Changing a minibinder against McbG, one residue at a time

The target is the McbG protein from Flavobacteriaceae.

Target sequence: MNKPFVADTVFKQEDYRKTALPKADYEACTFVDCQFQAGYLDNQNFVDCTFMDCDMTNANVAHTIFNGVHFQNCKLLGVQFDKAEKGLLQVQFTDCNLTLAVFYGLKLLKTSFPGCNLSHADFTETDLTEANFASCNLDRAIFERTSLKKADFTKAHHFNIDPEKNQVSKAKFAQEGLMGLLKKYDIVVQ

Starting binder sequence: MAPTRDEIRAALERLAEEGESSPGAWRELEEAVLDLLRLDEDVRHAVFEHMQPYFGRLVDSDEPLSDEELRAFARRALAALDRVDA

Structure prediction before any mutation:
């Protein structure tokens, strides 16, 4: 039997920490200032949805479809996006806290992360071709076997990217940020 | 210089056995857990699997951990490391 269909609805200041958001196909919905910490967002279908000012720390997103979803000013600490449904995954993040978020093995082509905290985020085996990291904190973010072709790091901070372990062809860096490609050599630049 | 696996394990063992909750001990636990993420891919995966529900508590909480919580988090991190070493 098909899940309920919910469209064009705004959910404001709802608390889903103990009573989970009902399983449904959500299309063009907006969640504003909602609480999902350690909550269950698994097996949901979100199409063209926006999460704004939500706290989703450690939310369970297993098997959830995020297709055309924008997270704005959300706390997404520790969210394992690699457990979401991969086939239709299309997300954008603005001003989010993505500390310790996991993107292992995902295809995130042209994904933008403006203003995000990506400290300790795991991008192992992630395709970030043409991604934009404007104003991101990438302190201790993990880049291993990552495609960063044409990705934009010109306004990114604190990254440590080994060019021998990642695909960096035509990636953009500010001159001041080039030390982020040389950290494994433990050199001094004055 | 990044700490070795043995150094991280030793720190976690001390916290698991003798840890008393304080801002300093909490920071030491946090640093040890985050250092595990940089060892290798298998350790990192195990840490994410075993520790993910606690990351908000560990890195983004203003409330102090009790002695029991500090020691439990240290033991949980050791369990993740032991899983890889088995």
């Amino acid at each position: 039997m098909n899940k309920p269909f919910v469209a064009d609805t705004v959910f404001k200041q709802e608390d889903y920490r103990k009573t989970a958001l009902p399983k449904a196909d959500y299309e063009a919905c907006t969640f504003v200032d909602c609480q999902f910490q350690a909550g269950y967002l698994d097996n949901q279908n979100f199409v063209d949805c926006t999460f704004m000012d939500c706290d989703m720390t450690n939310a369970n997103v297993a098997h959830t479809i995020f297709n055309g979803v924008h997270f704005q000013n959300c706390k997404l600490l520790g969210v394992q996006f690699d457990k979401a449904e991969k086939g239709l995954l299309q997300v954008q993040f603005t001003d989010c806290n993505l500390t310790l978020a996991v993107f292992y093995g995902l295809k995130l082509l042209k994904t933008s992360f403006p203003g995000c905290n990506l400290s300790h985020a795991d991008f192992t085996e992630t395709d970030l071709t043409e991604a934009n990291f404007a104003s991101c904190n990438l302190d201790r973010a993990i880049f291993e076997r990552t495609s960063l072709k044409k990705a934009d790091f010109t306004k990114a901070h604190h990254f440590n990217i080994d060019p021998e372990k990642n695909q960096v062809s035509k990636a953009k860096f500010a001159q001041e940020g080039l030390m982020g490609l040389l950290k494994k050599y433990d050199i001094v630049v004055q | 210089m990044a700490p070795t696996r043995d150094e991280i394990r030793a720190a976690l063992e001390r916290l698991a056995e003798e840890g008393e909750s304080s801002p300093g001990a909490w920071r030491e636990l946090e640093e040890a857990v985050l250092d595990l993420l940089r060892l290798d891919e298998d350790v990192r995966h195990a840490v994410f699997e075993h520790m993910q529900p606690y990351f908000g508590r560990l890195v983004d909480s203003d409330e102090p951990l009790s002695d029991e919580e500090l020691r439990a988090f240290a033991r949980r991190a050791l369990a993740a490391l032991d899983r890889v070493d088995a």

All structures and outcomes here are computed predictions, and no binding was measured.

Round 1. Binder Arg38, in helix 2, lies near the like-charged Arg140 of the target. What does R38Q do?

Prediction: The design ranks far better and becomes the parent sequence. Gln38 rests against target Arg140 and hydrogen bonds to its backbone, while binder Phe48 gains contact with target Gln80. The neutral amide probably helps by replacing charge repulsion with a favorable polar contact.

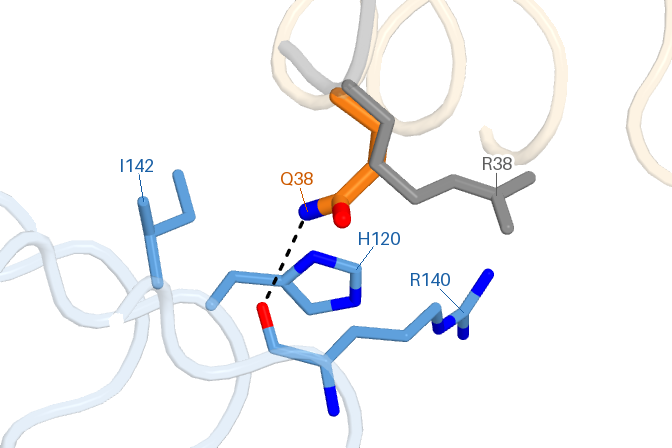
R38Q, with the old side chain in gray, the new one in orange, and target His120, Arg140 and Ile142 in blue. Throughout, dashed lines are the polar contacts of just the one model drawn; the text counts only contacts that most of the models share.

Round 2. In binder helix 3, the backbone of Pro53 hydrogen bonds to target Asn58. How does P53Q fare?

Prediction: It ranks worse, so Pro53 stays. Gln53 only grazes target Asn58. Proline's ring restricts the backbone, and it may set a local shape that suits this target loop.

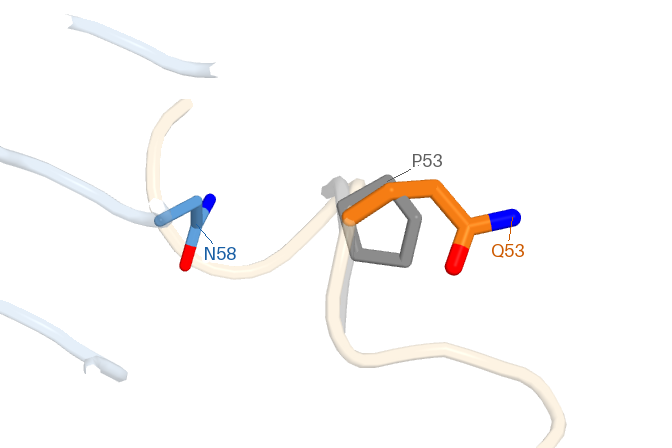
P53Q beside target Asn58.

Round 3. Met1, in a loop at the binder's start, has no lasting contact with the target. What follows from M1W?

Prediction: The ranking is about the same, and the change is not kept. Trp1 finds no steady partner either. A few contacts shift elsewhere, but a large aromatic ring seems to add nothing so far from the main interface.

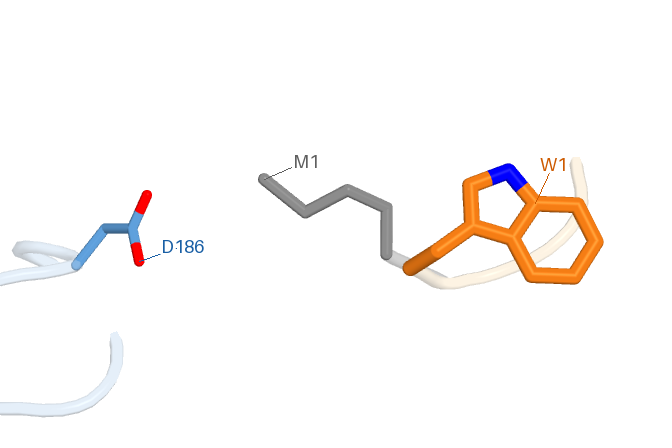
M1W with target Asp186.

Round 4. Binder Arg44, in helix 3, forms salt bridges with target Asp122 and Glu144 and lies against target Ile142. What is the effect of R44T?

Prediction: The predicted effect is strongly negative, and Arg44 is retained. The variant cannot be placed reliably on the target, so its contacts are unknown. Threonine is short and uncharged, and presumably cannot replace either salt bridge.

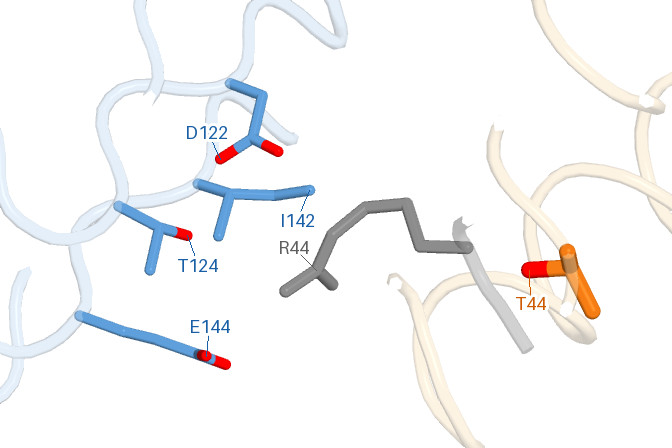
R44T laid onto the earlier design's pose, with target Asp122, Thr124, Ile142 and Glu144.

Round 5. Asp60, in a binder loop, makes a salt bridge with target Lys75 and touches target Leu77. How does D60G compare with the parent sequence?

Prediction: The two rank about equally, and the parent sequence stands. With no side chain, Gly60 keeps no steady contact. The salt bridge appears to contribute little, perhaps because water competes well for these charges.

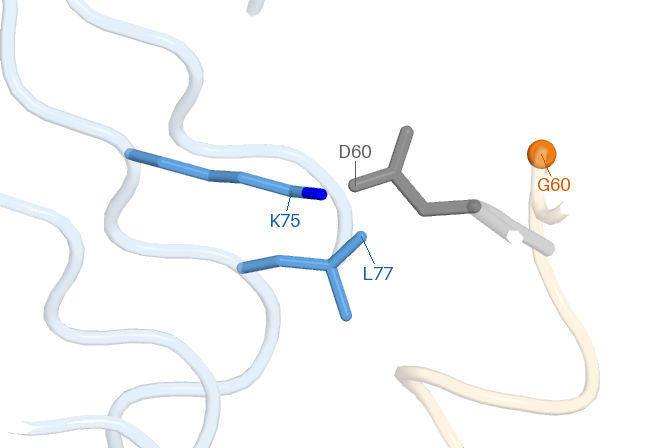
D60G near target Lys75 and Leu77.

Round 6. Binder Gln38 leans on target Arg140 and hydrogen bonds to its backbone. What happens with Q38S?

Prediction: This design ranks worse, so Gln38 remains. Ser38 makes only faint contact with target His120 and Arg140. Serine is also neutral and polar but probably too short to make the same bond, which suggests that reach matters here as well as charge.

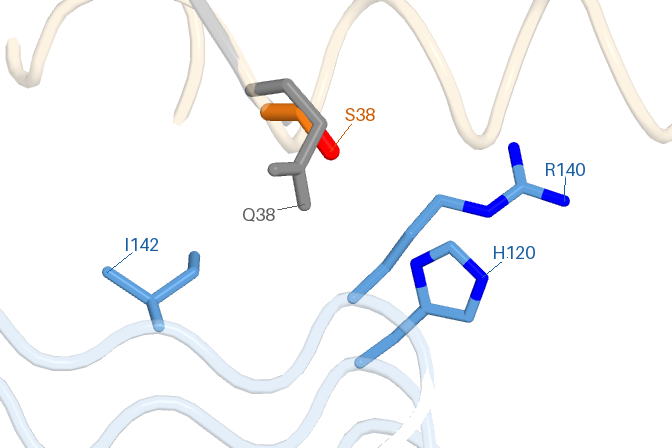
Q38S with target His120, Arg140 and Ile142.

Round 7. His45, in binder helix 3, has no consistent partner on the target. What does H45R bring?

Prediction: The predicted effect is positive, and H45R joins R38Q in the parent sequence. Arg45 lies against target Tyr104 and forms a salt bridge with target Asp122, which binder Arg44 also engages. Among other shifts, binder Phe48 gains a backbone hydrogen bond to target Gln80. Arginine's length and charge likely let it reach an acidic site that histidine left unused.

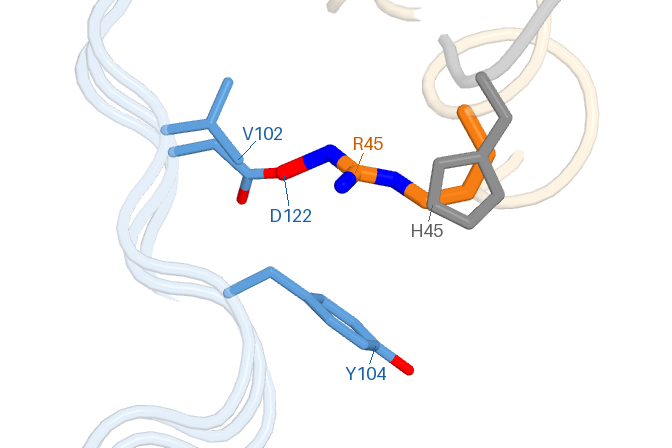
H45R with target Val102, Tyr104 and Asp122.

Round 8. Binder Asp60 pairs with target Lys75 and sits against target Leu77. Where does D60W rank?

Prediction: It ranks worse and is dropped. Trp60 spreads over target Thr57, Lys75, Leu77 and Asn97, without the salt bridge. Glycine lost that bridge at no clear cost, so the likelier problem is a bulky ring fitting poorly among mostly polar neighbors. Touching more of the target need not improve a design.

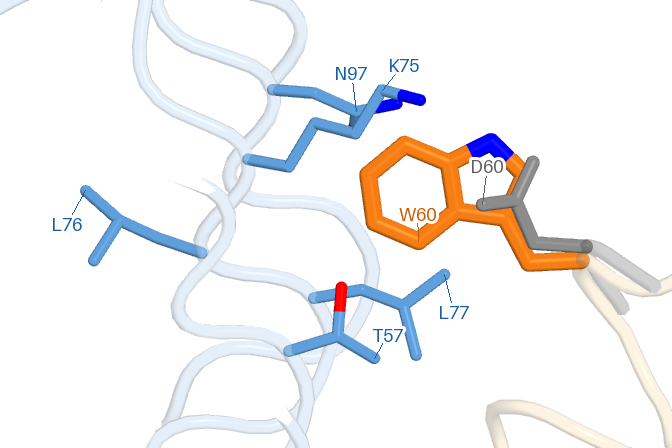
D60W among target Thr57, Lys75, Leu76, Leu77 and Asn97.

Round 9. Binder Arg45 contacts target Tyr104 and forms a salt bridge with target Asp122. What comes of R45Y?

Prediction: The variant ranks far worse, and Arg45 stays. Tyr45 merely brushes target Lys83, and the backbone bond from binder Phe48 to target Gln80 disappears. A stiff, neutral ring cannot form the salt bridge, and it may also be harder to accommodate than a flexible arginine.

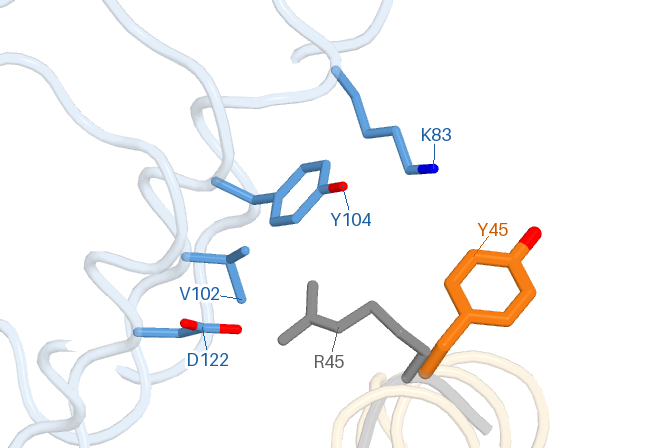
R45Y with target Lys83, Val102, Tyr104 and Asp122.

Round 10. D60E lengthens the binder's acidic side chain that meets target Lys75 and Leu77. What is the result?

Prediction: The predicted effect is neutral, so Asp60 is kept. Glu60 touches both target residues and preserves the salt bridge, although binder Val59 loses contact with target Leu100. The loop seems able to absorb the extra length.

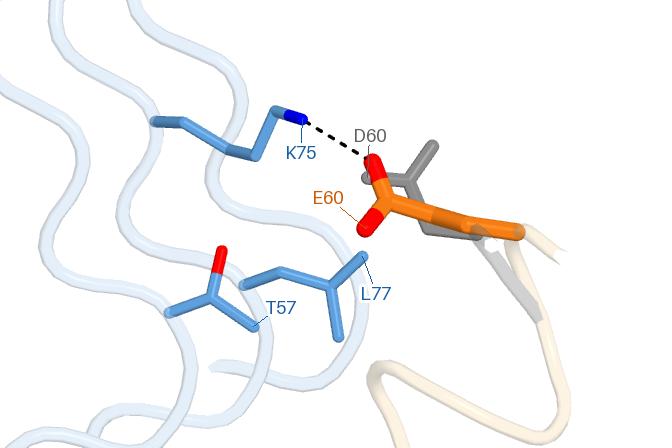
D60E near target Thr57, Lys75 and Leu77.

Round 11. Binder Arg44 engages target Asp122, Glu144 and Ile142. How does the charge reversal R44E turn out?

Prediction: It ranks far worse and is discarded. No dependable bound arrangement emerges. In the parent's arrangement, glutamate would face two target carboxylates, so attraction probably gives way to repulsion.

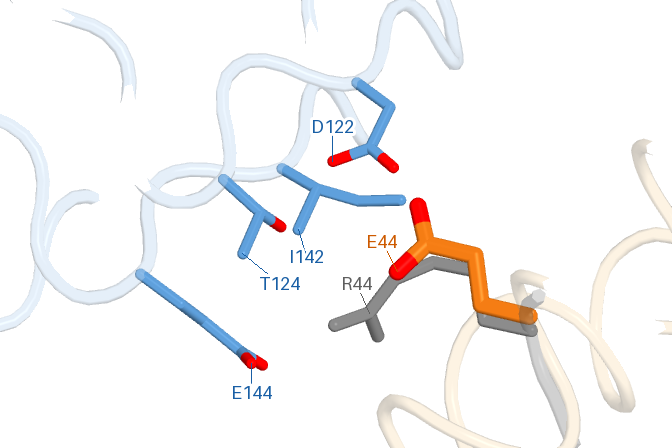
R44E laid onto the earlier design's pose, beside target Asp122, Thr124, Ile142 and Glu144.

Round 12. Binder Pro53 meets target Asn58 through a backbone hydrogen bond. What does P53Y do?

Prediction: The predicted effect is negative, leaving Pro53 in place. Tyr53 keeps that bond, but binder Gln52 loses its own to the backbone of target Gly78. With both glutamine and tyrosine ranking below proline, its value plausibly lies in shaping this stretch of helix more than in any single bond.

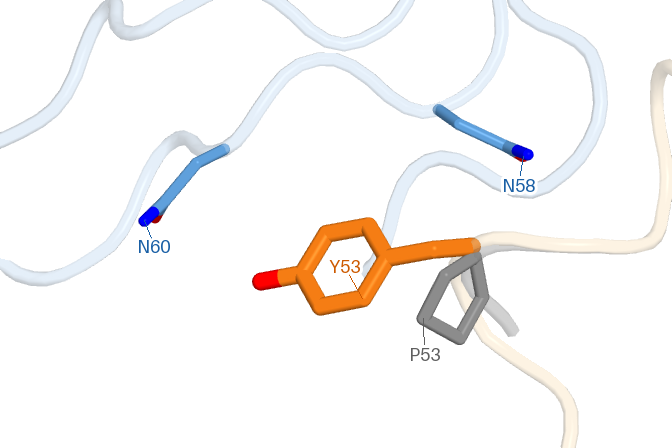
P53Y beside target Asn58 and Asn60.

Round 13. Gln52, in binder helix 3, hydrogen bonds to the backbone of target Gly78 and nestles against that residue and target Gln80. How does Q52I fare?

Prediction: It ranks worse, and Gln52 is retained. Ile52 touches target Gly78 and Leu100, and its backbone bonds to target Asn58. Its hydrocarbon side chain cannot hydrogen bond, and the new contacts apparently do not make up for the lost amide.

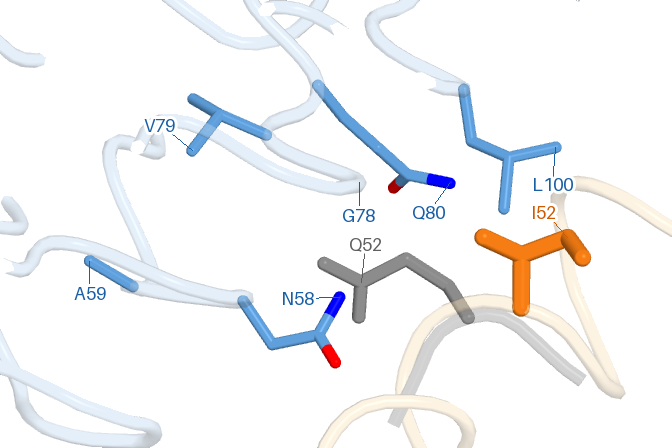
Q52I with target Asn58, Gly78, Gln80 and Leu100.

Round 14. Binder Arg44 bridges target Asp122 and Glu144 alongside target Ile142. What happens when R44N puts an amide there?

Prediction: The design ranks far worse, so the parent sequence is unchanged. The binder's position on the target becomes uncertain. Asparagine can hydrogen bond, but it likely lacks both the reach and the charge that this acidic pair calls for.

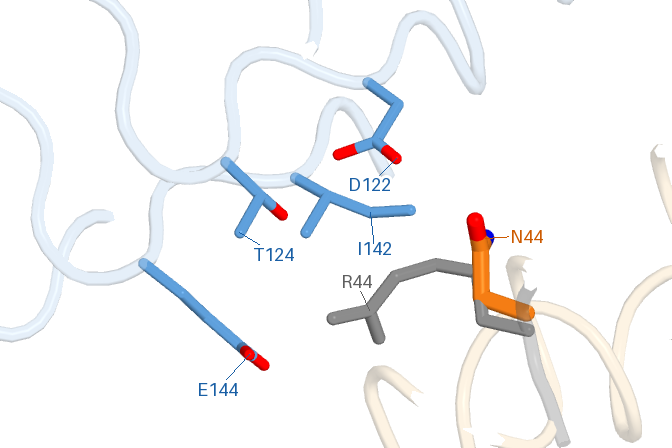
R44N laid onto the earlier design's pose, near target Asp122, Thr124, Ile142 and Glu144.

Round 15. Phe55, in binder helix 3, rests on target Leu100. What is the effect of F55L?

Prediction: The ranking hardly moves, and Phe55 stays. Leu55 covers the same target leucine, while nearby contacts rearrange and binder Phe48 loses touch with it. Either hydrophobic side chain seems to serve, with no evident need for an aromatic ring.

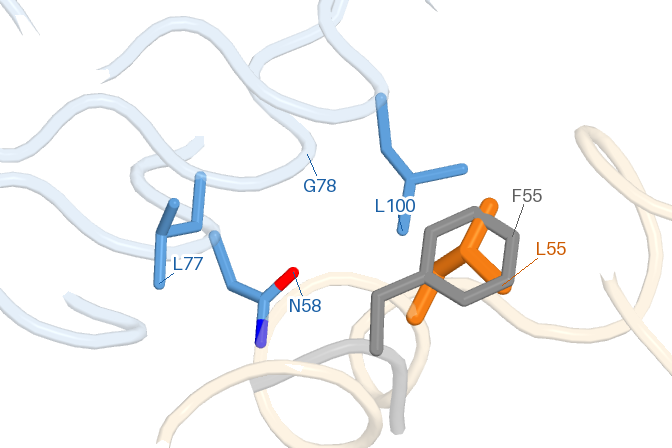
F55L with target Asn58, Leu77, Gly78 and Leu100.

Round 16. Gly56, in binder helix 3, lightly touches target Thr57, Asn58 and Leu77. What follows from G56N?

Prediction: The predicted effect is large and negative, so Gly56 remains. Asn56 hydrogen bonds to target Asn58, but binder Phe48 loses its contacts with target Gln80, Leu100 and Asp122. Glycine may permit a close approach, so that an added side chain displaces the helix and costs more than its new bond provides.

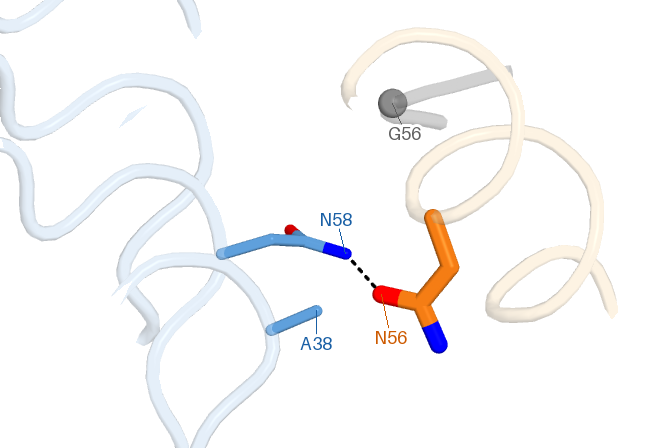
G56N with the old binder laid onto the new pose, showing target Ala38 and Asn58.

Round 17. Glu49, in binder helix 3, makes glancing contact with target Gln80. Where does E49Q rank?

Prediction: It is about level with the parent sequence and is not carried forward. Gln49 touches target Gln80 just as lightly, and binder Arg44 gains a hydrogen bond to target Thr124. Charge seems to matter little at this peripheral position.

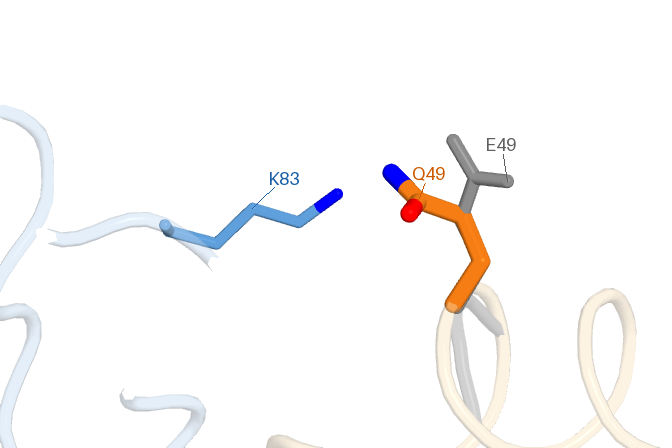
E49Q with target Lys83.

Round 18. Binder Arg44 pairs with target Asp122 and Glu144 and contacts target Ile142. How does R44K compare?

Prediction: Lysine ranks worse, and Arg44 is kept. Lys44 holds on to target Asp122 and Ile142 and hydrogen bonds to target Thr124, but the bridge to target Glu144 is gone. Positive charge probably explains why the setback is smaller than with threonine, glutamate or asparagine, while arginine's broad guanidinium group appears better able to span both acids.

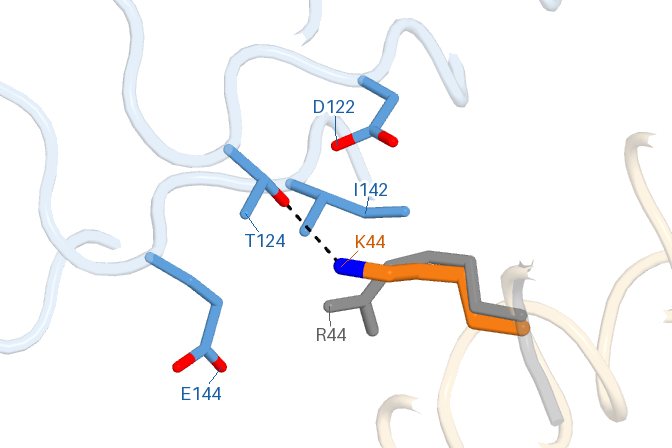
R44K with target Asp122, Thr124, Ile142 and Glu144.

The best design overall carries R38Q and H45R. It ranks far better than the starting binder, and its interface is predicted with confidence.

Final sequence: MAPTRDEIRAALERLAEEGESSPGAWRELEEAVLDLLQLDEDVRRAVFEHMQPYFGRLVDSDEPLSDEELRAFARRALAALDRVDA

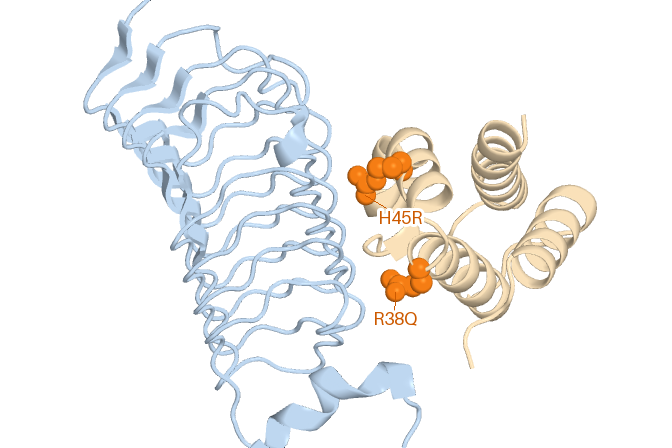
The whole final complex, with the target in pale blue, the binder in pale orange, and the side chains changed by R38Q and H45R as orange spheres.

Against this target, the predictions favor long, positively charged side chains facing its acidic patch. Binder Arg44 spans target Asp122 and Glu144, with lysine only a partial substitute, and binder Arg45 adds a bridge to target Asp122 while resting on target Tyr104. Beside target Arg140, they favor a neutral glutamine at binder position 38, long enough to reach the target backbone.

Further along helix 3, the favored binder residues are Gln52 for its bond to target Gly78, Pro53 probably for backbone shape, and Gly56 probably for clearance. Binder Leu34, Phe48, Phe55 and Val59 make hydrophobic contacts around target Leu100. Of these, only position 55 was varied, and leucine does about as well there. The changes tried at binder positions 1 and 49 make little difference, as do glycine and glutamate at 60.

In the binder, the predictions argue against arginine or a short serine at 38, neutral or acidic residues at 44, tyrosine at 45, isoleucine at 52, replacing Pro53, and adding bulk such as asparagine at 56 or tryptophan at 60.